A nanobody against the flagellar protein FliT

The target was FliT from Pseudomonadota, with the sequence: MNSLELISLYENVAVITGNMLEAARSGNWELLEQLENDCSSRVQTIRESEIPFDLPADMRDKKVRIIKKILADDKEIRDITEPWMAQLSDLMKNSSTNRKLSNAYGAGSSA

The starting binder was a nanobody (VHH), with the sequence: QVQLVESGGGSVQAGGSLRLSCAASGSISSKYFLAWFRQAPGKGREGVAVIFYLAIYNDAVKGRFTISQDNAKNTLYLQMNSLKPEDTAMYYCAALSIKDLPDGNLSEDSFSYWGQGTQVTVSS

The two are predicted to dock like this:
Amino acid sequence: MNSLELISLYENVAVITGNMLEAARSGNWELLEQLENDCSSRVQTIRESEIPFDLPADMRDKKVRIIKKILADDKEIRDITEPWMAQLSDLMKNSSTNRKLSNAYGAGSSA
Amino acid sequence: QVQLVESGGGSVQAGGSLRLSCAASGSISSKYFLAWFRQAPGKGREGVAVIFYLAIYNDAVKGRFTISQDNAKNTLYLQMNSLKPEDTAMYYCAALSIKDLPDGNLSEDSFSYWGQGTQVTVSS
Repeated sequence: MNSLELISLYENVAVITGNMLEAARSGNWELLEQLENDCSSRVQTIRESEIPFDLPADMRDKKVRIIKKILADDKEIRDITEPWMAQLSDLMKNSSTNRKLSNAYGAGSSA
Repeated sequence: QVQLVESGGGSVQAGGSLRLSCAASGSISSKYFLAWFRQAPGKGREGVAVIFYLAIYNDAVKGRFTISQDNAKNTLYLQMNSLKPEDTAMYYCAALSIKDLPDGNLSEDSFSYWGQGTQVTVSS
């Protein structure tokens, strides 16, 4: 996988997270579920396709901008949904309820 | 206000499958957190699964049980596969209106609507 292909994968994830945010804002919960599954699959593809860190400076900057947008959308979706989703997880005695984007990039991580 | 009626319980051998149904008296689409709870003999009631836009499962049933809903039929389902004797319990369908979300902590008591329950018995 080359740098252009990797950037395209990140761009695709960013489109999906934007659509997820709109679904959450409009209360379209069925669509949000479908998009979450698609997003998870694409994030897994990026993780499995690891590339060298030798990105050109302009592509590294573009990657950073895309990741910041993805994380901002994910945070806003979580702000809408997480207060009760975490409590429901506790009520069900489920130990693995973190959103997949948070797991992939770590909560509060700038790297 | 919604009325919930469970069905599909019964006796089954370990390793078997059952599908529970919960018929609602009105539309359940996007209005309720829908859940299954269960109570084994001599134990407290525990959550099994809840669905809103994502399904959340008790770790004890994850991978074996599937919660789903059919909004056209106003019905919640629990598909139970690979059943074990420890799954023996009375199973309850419950609903929490999105409009009734408490300011405080969610608990079992937050669910305002409950069915009468359906018995599931799994023999070894």

The site considered here was mostly helical and drew on two stretches of FliT. One, from Gly27 to Glu36, set Trp29 and Leu32 among polar and acidic residues. The other, from Thr81 to Thr97, mixed polar side chains with the nonpolar Trp84, Met85, Leu88, Leu91 and Met92. Residues are numbered sequentially along each chain, without an antibody numbering scheme.

All structures and binding outcomes here were computed, and none was measured. Each mutant was built on the best design so far, called the working design. At first this was the starting nanobody, which could not be placed reliably on FliT.

V50F/F52T/L54Y/D59E, applied to this binder, yielded a looser predicted binder of FliT. The mutations rearranged the aromatic side chains of CDR2, adding rings at 50 and 54 and removing one at 52. Neither parent nor mutant had a dependable binding geometry, so no contact could explain the result.

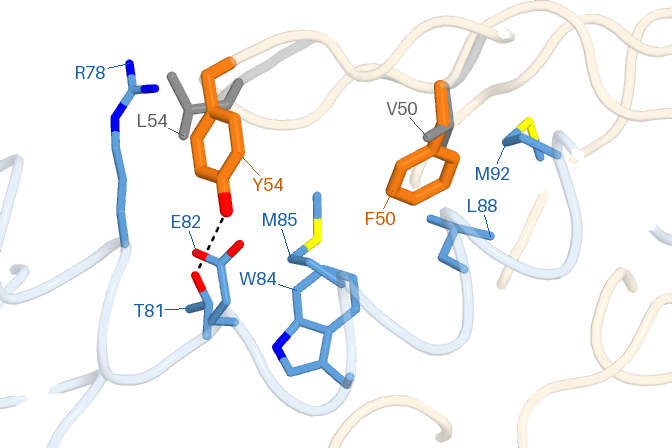
V50F and L54Y near FliT Trp84, Met85 and Leu88, with the old binder laid onto the new pose, old side chains in gray, new ones in orange and target residues in blue. In every panel, a dashed line is a polar contact in that particular model; a bond that most other predictions lack is treated as absent in the text.

Relative to the working design, V50F/Y53N/D59E weakened the predicted association. It repeated two of the previous mutations and exchanged the ring of binder Tyr53 for a small amide. The placement stayed uncertain, and the mutant was set aside.

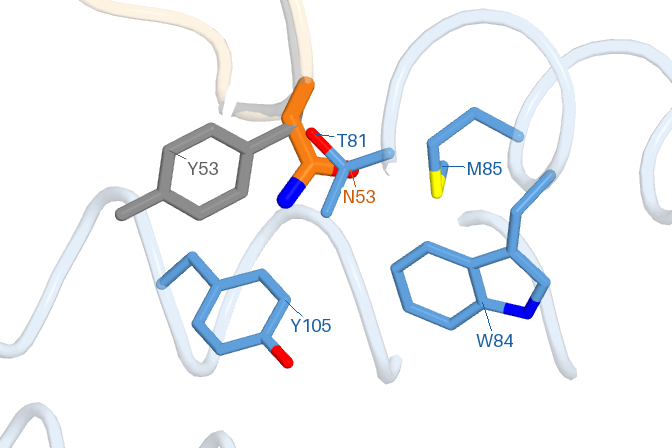
Y53N near FliT Thr81, Trp84 and Met85, with the old binder laid onto the new pose.

With F52W/N58Q/E108F applied, binding was predicted to fall. Two CDR2 side chains grew, and an acid in CDR3 became aromatic. The added bulk produced no well-defined complex and was not kept.

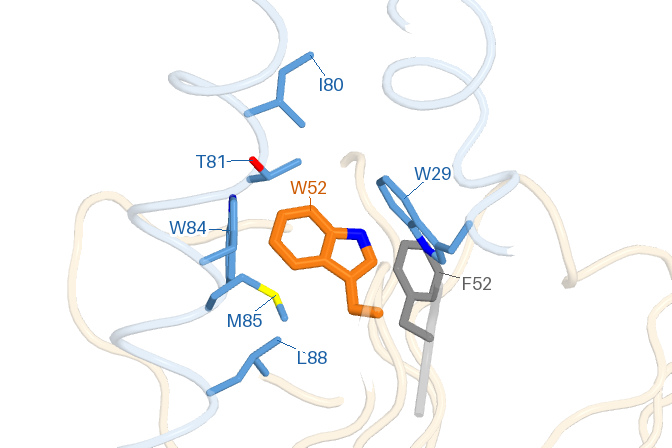
F52W among FliT Trp29, Thr81, Trp84 and Met85.

As far as predicted binding went, F33L/V50L/N58Y/S107Y was detrimental. Leucines and tyrosines, both common at protein interfaces, were spread over the three CDRs, but the nanobody's orientation on FliT remained unresolved.

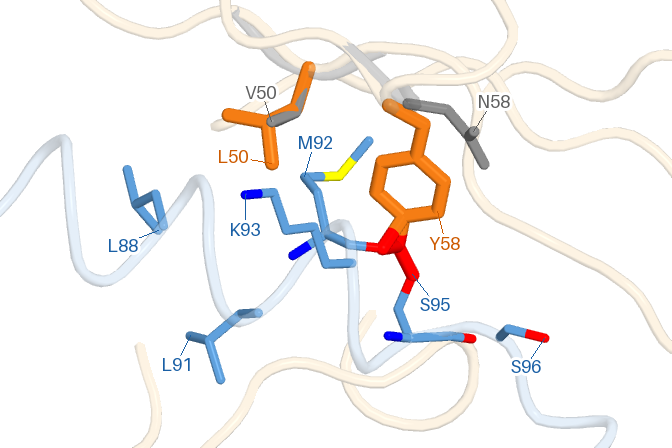
N58Y and V50L near FliT Leu88, Leu91 and Met92, with the old binder overlaid on the new pose.

F52H/N58A gave a nanobody expected to bind more loosely than the working design. Binder position 52 took a more polar ring and position 58 lost its amide. Without a credible complex, the cost could not be traced to either.

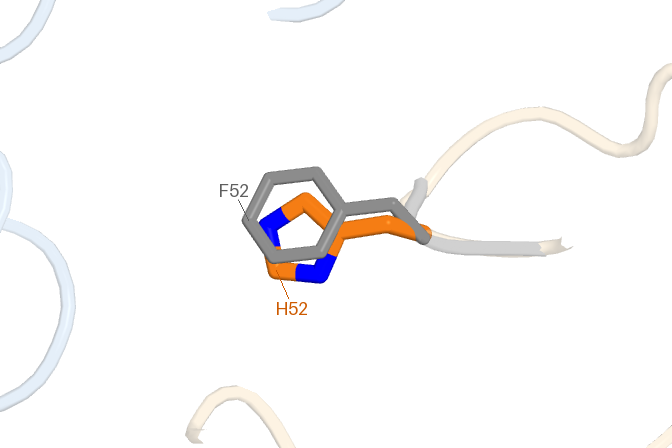
F52H, with the old binder overlaid on the new pose and no target residue near enough to draw.

Compared with the working design, F33I/I56A/N58A weakened the modelled association. Each mutation made a side chain of CDR1 or CDR2 smaller, and trimming left the binding geometry as uncertain as enlargement had.

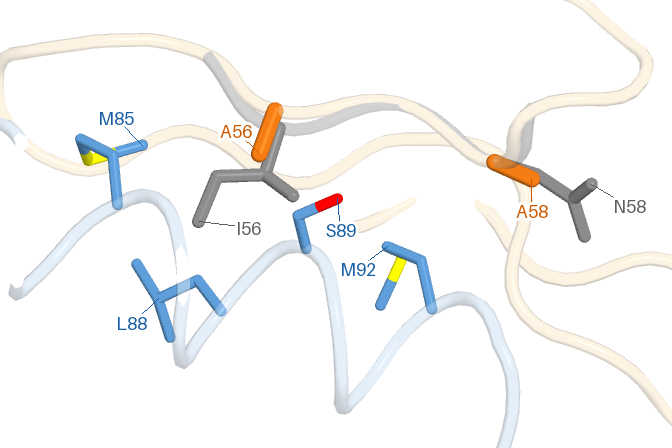
I56A and N58A near FliT Leu88, Ser89 and Met92, with the old binder laid onto the new pose.

With S30P/F52D/L106P in place, computed binding was reduced. Proline restricts a loop's backbone, and aspartate is costly to bury where a phenylalanine stood. Either effect might have mattered, but there was no reliable structure in which to check.

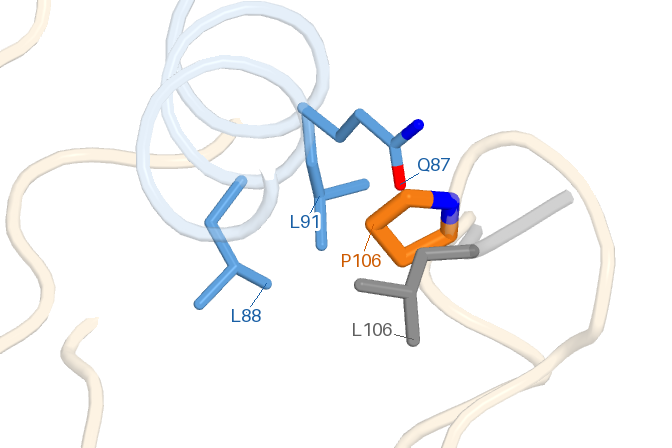
L106P near FliT Gln87, Leu88 and Leu91, with the old binder superposed on the new pose.

For predicted binding, N58Y/N105S/L106G/S107W was unfavorable. Besides adding a ring to CDR2, it rewrote three consecutive CDR3 residues, putting a flexible glycine beside a bulky tryptophan. No trustworthy contacts emerged.

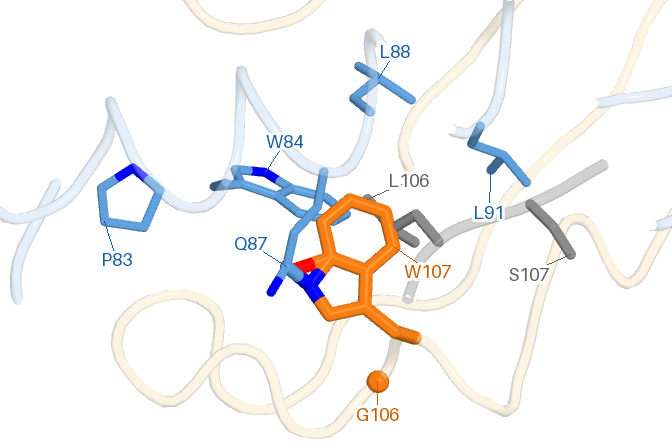
S107W and L106G near FliT Trp84, Gln87 and Leu91, with the old binder laid onto the new pose.

S30N/Y53H, applied to the working design, yielded a looser binder in the prediction. It put an amide in CDR1 and a smaller, more polar ring in CDR2. The complex was again poorly defined, and the starting sequence remained the working design.

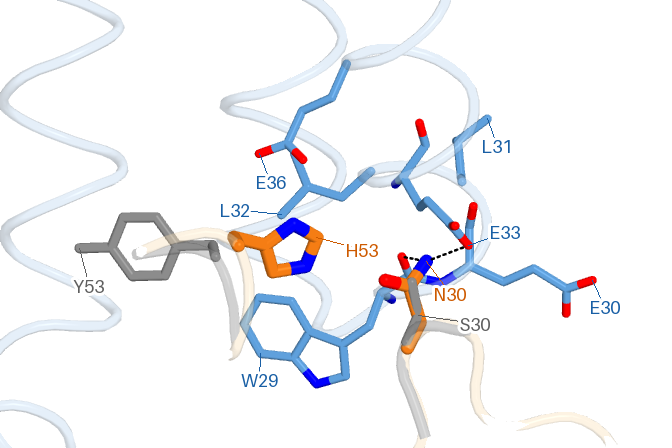
Y53H and S30N near FliT Trp29, Glu30 and Glu36, with the old binder superposed on the new pose.

Relative to the working design, S30N/L54K strengthened the predicted association, and the nanobody now took up a definite position. In CDR1, Asn30 lay against FliT Asn28 and hydrogen-bonded to it and to the backbone of the target's Trp29 and Glu30. In CDR2, Lys54 formed a salt bridge with FliT Glu36, which leucine could not have done. Both suited this polar, acidic stretch of the target. S30N had just failed in the company of Y53H, which suggested that Lys54, the retained Tyr53 or both mattered too. The two mutations were carried forward.

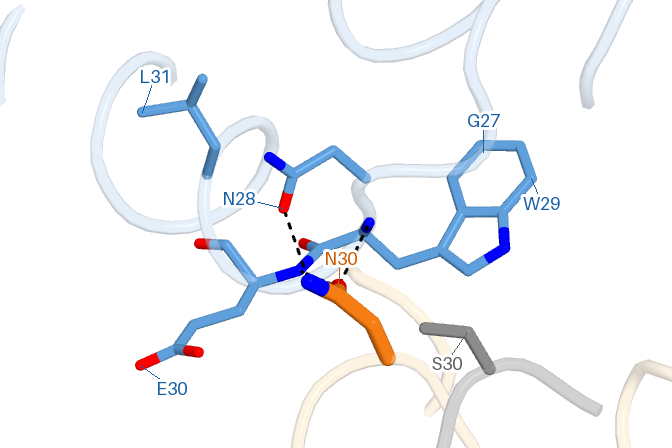
S30N beside FliT Asn28, Trp29 and Glu30.

With I56V/P102E/E108L applied, predicted binding was enhanced. In CDR2, Ile56 had touched FliT Met85, Leu88, Ser89 and Met92, whereas the shorter valine reached only Ser89 and Met92. In CDR3, Glu102 rested on the target's Trp84 as proline had, and position 108 still only grazed its Leu91. Elsewhere, binder Tyr53 gained a hydrogen bond to FliT Thr81 and binder Leu101 met FliT Leu88, although Asn30 let go of the target's Asn28. The benefit may thus have come from a small reseating of the loops. All three mutations were kept.

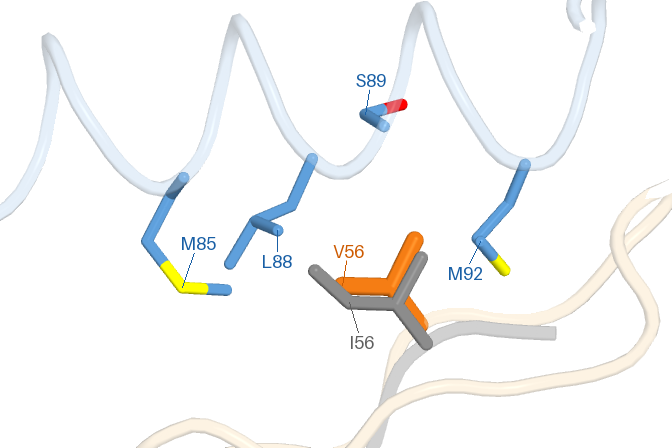
I56V beside FliT Met85, Leu88, Ser89 and Met92.

As far as computed binding went, L101A/G104K/N105R/L106I was beneficial. All four mutations lay in CDR3. Ile106 preserved the leucine's packing against FliT Gln87 and Leu88, and its backbone hydrogen-bonded to Gln87, a role previously played by binder Asn105. Ala101 gave up most of the leucine's contact with FliT Trp84 and Leu88, while Lys104 and Arg105 merely brushed the target's Gln87 and formed no salt bridge. In CDR1, Asn30 recovered its bonds to FliT Asn28 and the Trp29 backbone. That recovery may have outweighed the packing lost by binder Phe33, Phe52 and Tyr53, but no single mutation could be credited. The mutant became the working design.

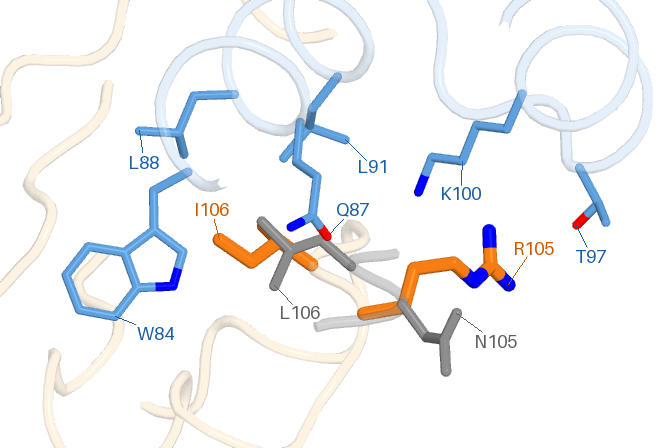
L106I and N105R beside FliT Trp84, Gln87 and Leu88.

N30S/N58A/I106V, applied to this binder, loosened its predicted hold on FliT. Ser30 only leaned on the target's Glu30, making none of the asparagine's hydrogen bonds, and binder Ser29 and Asn71 lost their bonds to that glutamate. Ala58 could not reproduce the amide's bond to the backbone of FliT Met92. Val106 kept the backbone bond to FliT Gln87 but fell short of Leu88. Each shortening removed an interaction, so any might have contributed, and the mutant was dropped.

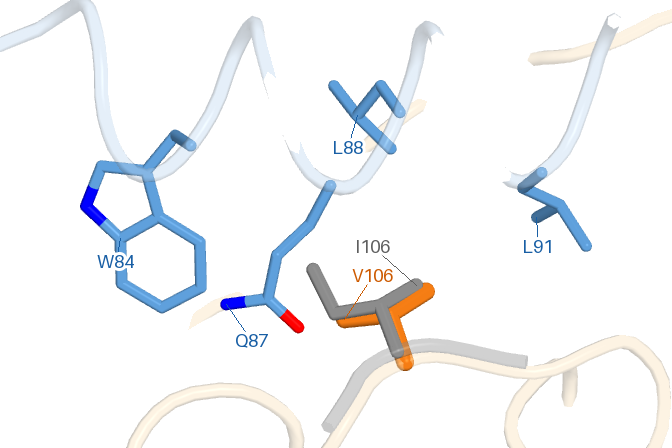
I106V beside FliT Trp84, Gln87, Leu88 and Leu91.

Against the working design, N30M/V56L/S107M greatly weakened the modelled association. Met30 lay against FliT Trp29 and Glu30, but had no amide with which to maintain the hydrogen bonds of Asn30. Leu56 traded the target's Met92 for its Met85 and Leu88, while binder Tyr53 lost hold of FliT Thr81 and Met85. Position 107 stayed at the fringe. The missing CDR1 bonds and the disturbed tyrosine were both plausible causes, and none of the mutations was retained.

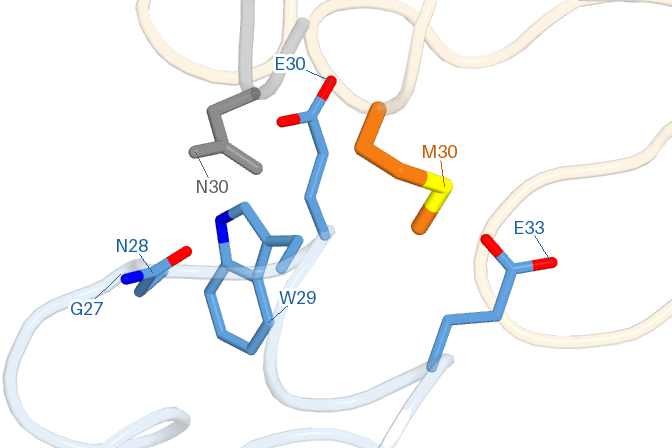
N30M beside FliT Asn28, Trp29 and Glu30.

With F33I/F52L/N58A applied, binding was predicted to improve. Ile33 in CDR1 covered FliT Trp84 and Leu88 as phenylalanine had, and Leu52 in CDR2 held the target's Trp29 and Trp84 while releasing Met85. Binder Lys54 regained its salt bridge to FliT Glu36, which had lapsed, and Val56 and Ala101 closed onto the target's Leu88 and Trp84, respectively. Smaller aliphatic side chains may have let the loops settle closer around the target's tryptophans. Ala58 again gave up the bond to the backbone of FliT Met92, which was evidently dispensable here. F33I and N58A had earlier fared poorly alongside I56A in the starting sequence, a reminder that a group's outcome need not apply to each member. All three mutations were carried forward.

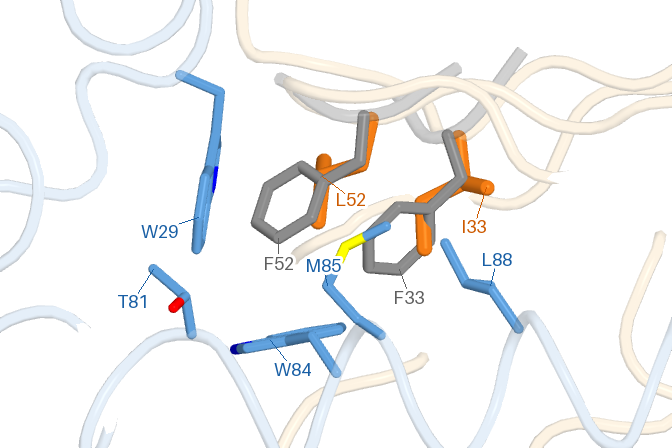
F52L and F33I among FliT Trp29, Trp84, Met85 and Leu88.

In terms of predicted binding, I33F/I98T/A101N/F111I was strongly detrimental. Phe33 met the same target residues as isoleucine. In CDR3, Thr98 stayed on FliT Trp84 and added packing and a hydrogen bond to Trp29, but the polar Asn101 nearly lost the target's Trp84, and Ile111 did not sustain the phenylalanine's contact with its Leu91. In CDR1, Ser29 lost its bond to FliT Glu30, and Asn30 its bonds to the target backbone. The new hydrogen bond apparently could not repay losses across both loops, and the working design stood.

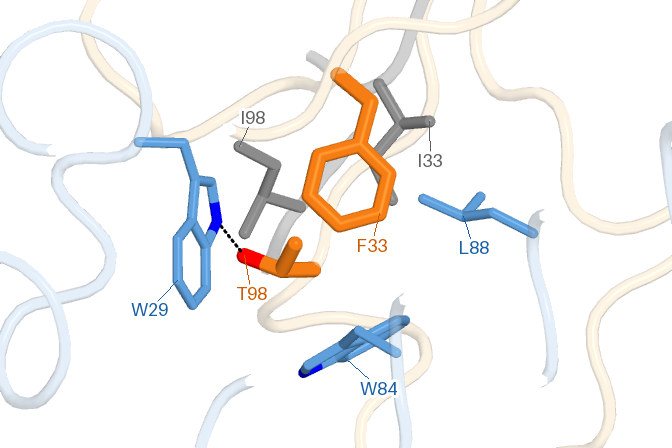
I33F and I98T beside FliT Trp29, Trp84 and Leu88.

S29T/L52Y/Y53H/Y57F yielded a much looser predicted binder, which also sat differently on FliT. Thr29 lost the serine's hydrogen bond to the target's Glu30. Tyr52 kept the leucine's partners, reached FliT Leu88 and bonded to the backbone of Ile80, while His53 bonded to the target's Glu36 in place of Thr81. Position 57 remained marginal. Binder Asn30 parted from FliT Asn28, and Val56 from FliT Leu88. The new polar contacts may have come at the price of a poorer overall fit, and the mutant was discarded.

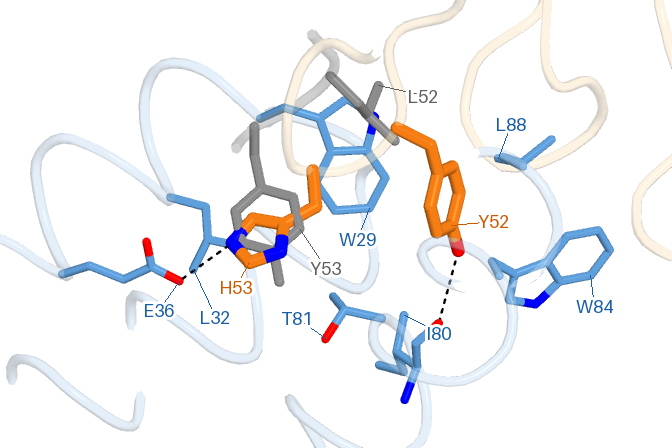
Y53H and L52Y among FliT Trp29, Glu36, Ile80 and Thr81.

Relative to the working design, S29Q/Y53W/R105E left the predicted association about the same. Gln29 preserved the hydrogen bond to FliT Glu30. Trp53, like tyrosine, lay among the target's Trp29, Leu32, Thr81 and Met85, though without the bond to Thr81, which suggested that a broad ring mattered more than the hydroxyl. Binder position 105 hardly met the target with either charge. Offsetting effects could not be excluded, and the working design was retained.

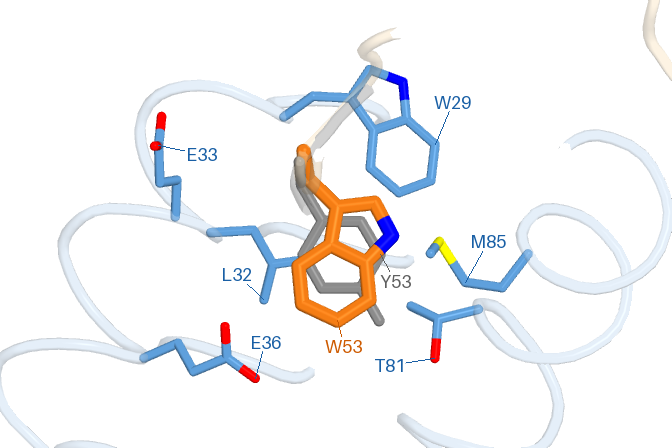
Y53W among FliT Trp29, Leu32, Thr81 and Met85.

With N30P/Y53Q applied, expected binding fell sharply. Pro30 touched FliT Asn28 but, having neither a side-chain amide nor a backbone NH, replaced none of the asparagine's hydrogen bonds. Gln53 left all of the tyrosine's partners and lay only against the target's Glu36, whose salt bridge to binder Lys54 was lost. Two apparent anchors had gone together, so their shares of the loss could not be separated. Neither mutation was kept.

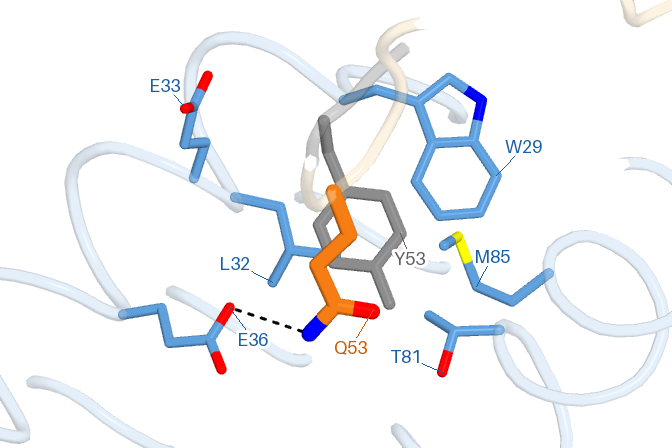
Y53Q near FliT Trp29, Leu32, Glu36 and Thr81.

The best design was the one completed by F33I/F52L/N58A. It was predicted to bind far better than the starting nanobody, through a confidently modelled interface, and in all it carried S30N/F33I/F52L/L54K/I56V/N58A/L101A/P102E/G104K/N105R/L106I/E108L.

Its sequence was: QVQLVESGGGSVQAGGSLRLSCAASGSISNKYILAWFRQAPGKGREGVAVILYKAVYADAVKGRFTISQDNAKNTLYLQMNSLKPEDTAMYYCAALSIKDAEDKRISLDSFSYWGQGTQVTVSS

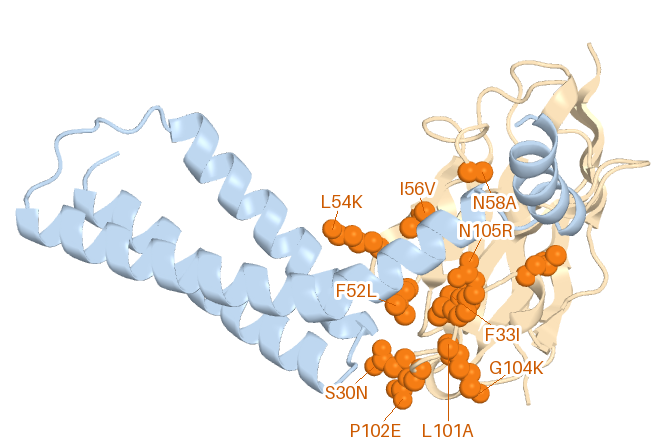
The whole final complex, with FliT in pale blue, the nanobody in pale orange and the side chains that differ from the start as orange spheres.

The predictions favored a binder that met FliT with a nonpolar center and polar contacts at its edge. On the polar side, they favored asparagine at binder position 30, bonding to the target's Asn28 and the adjoining backbone. They also favored hydrogen-bonding side chains at 29 and 71 for FliT Glu30, and lysine at 54 opposite FliT Glu36. Binder position 53 spanned both stretches of the site and did best with a large aromatic ring, tyrosine or apparently tryptophan, against the target's Trp29, Leu32, Thr81 and Met85.

In the center, the favored side chains were aliphatic and of modest size. Binder Ile33, Val50, Leu52, Val56, Ile98, Ala101 and Ile106 together covered FliT Trp29, Trp84, Leu88 and Met92. Binder Phe37 and Phe111 rested on the target's Leu91, and the binder's backbone bonded to FliT Gln87 from positions 104 and 106 and to FliT Ser95 from Gly47.

Because mutations always came in groups, these preferences remain inferences. The predictions disfavored mutants that replaced binder Asn30, put a smaller polar residue at 53, put a polar or bulkier one at 52, or stripped nonpolar contacts from CDR3. They also argued against accepting a new hydrogen bond when it came with the loss of those that held CDR1 to the target.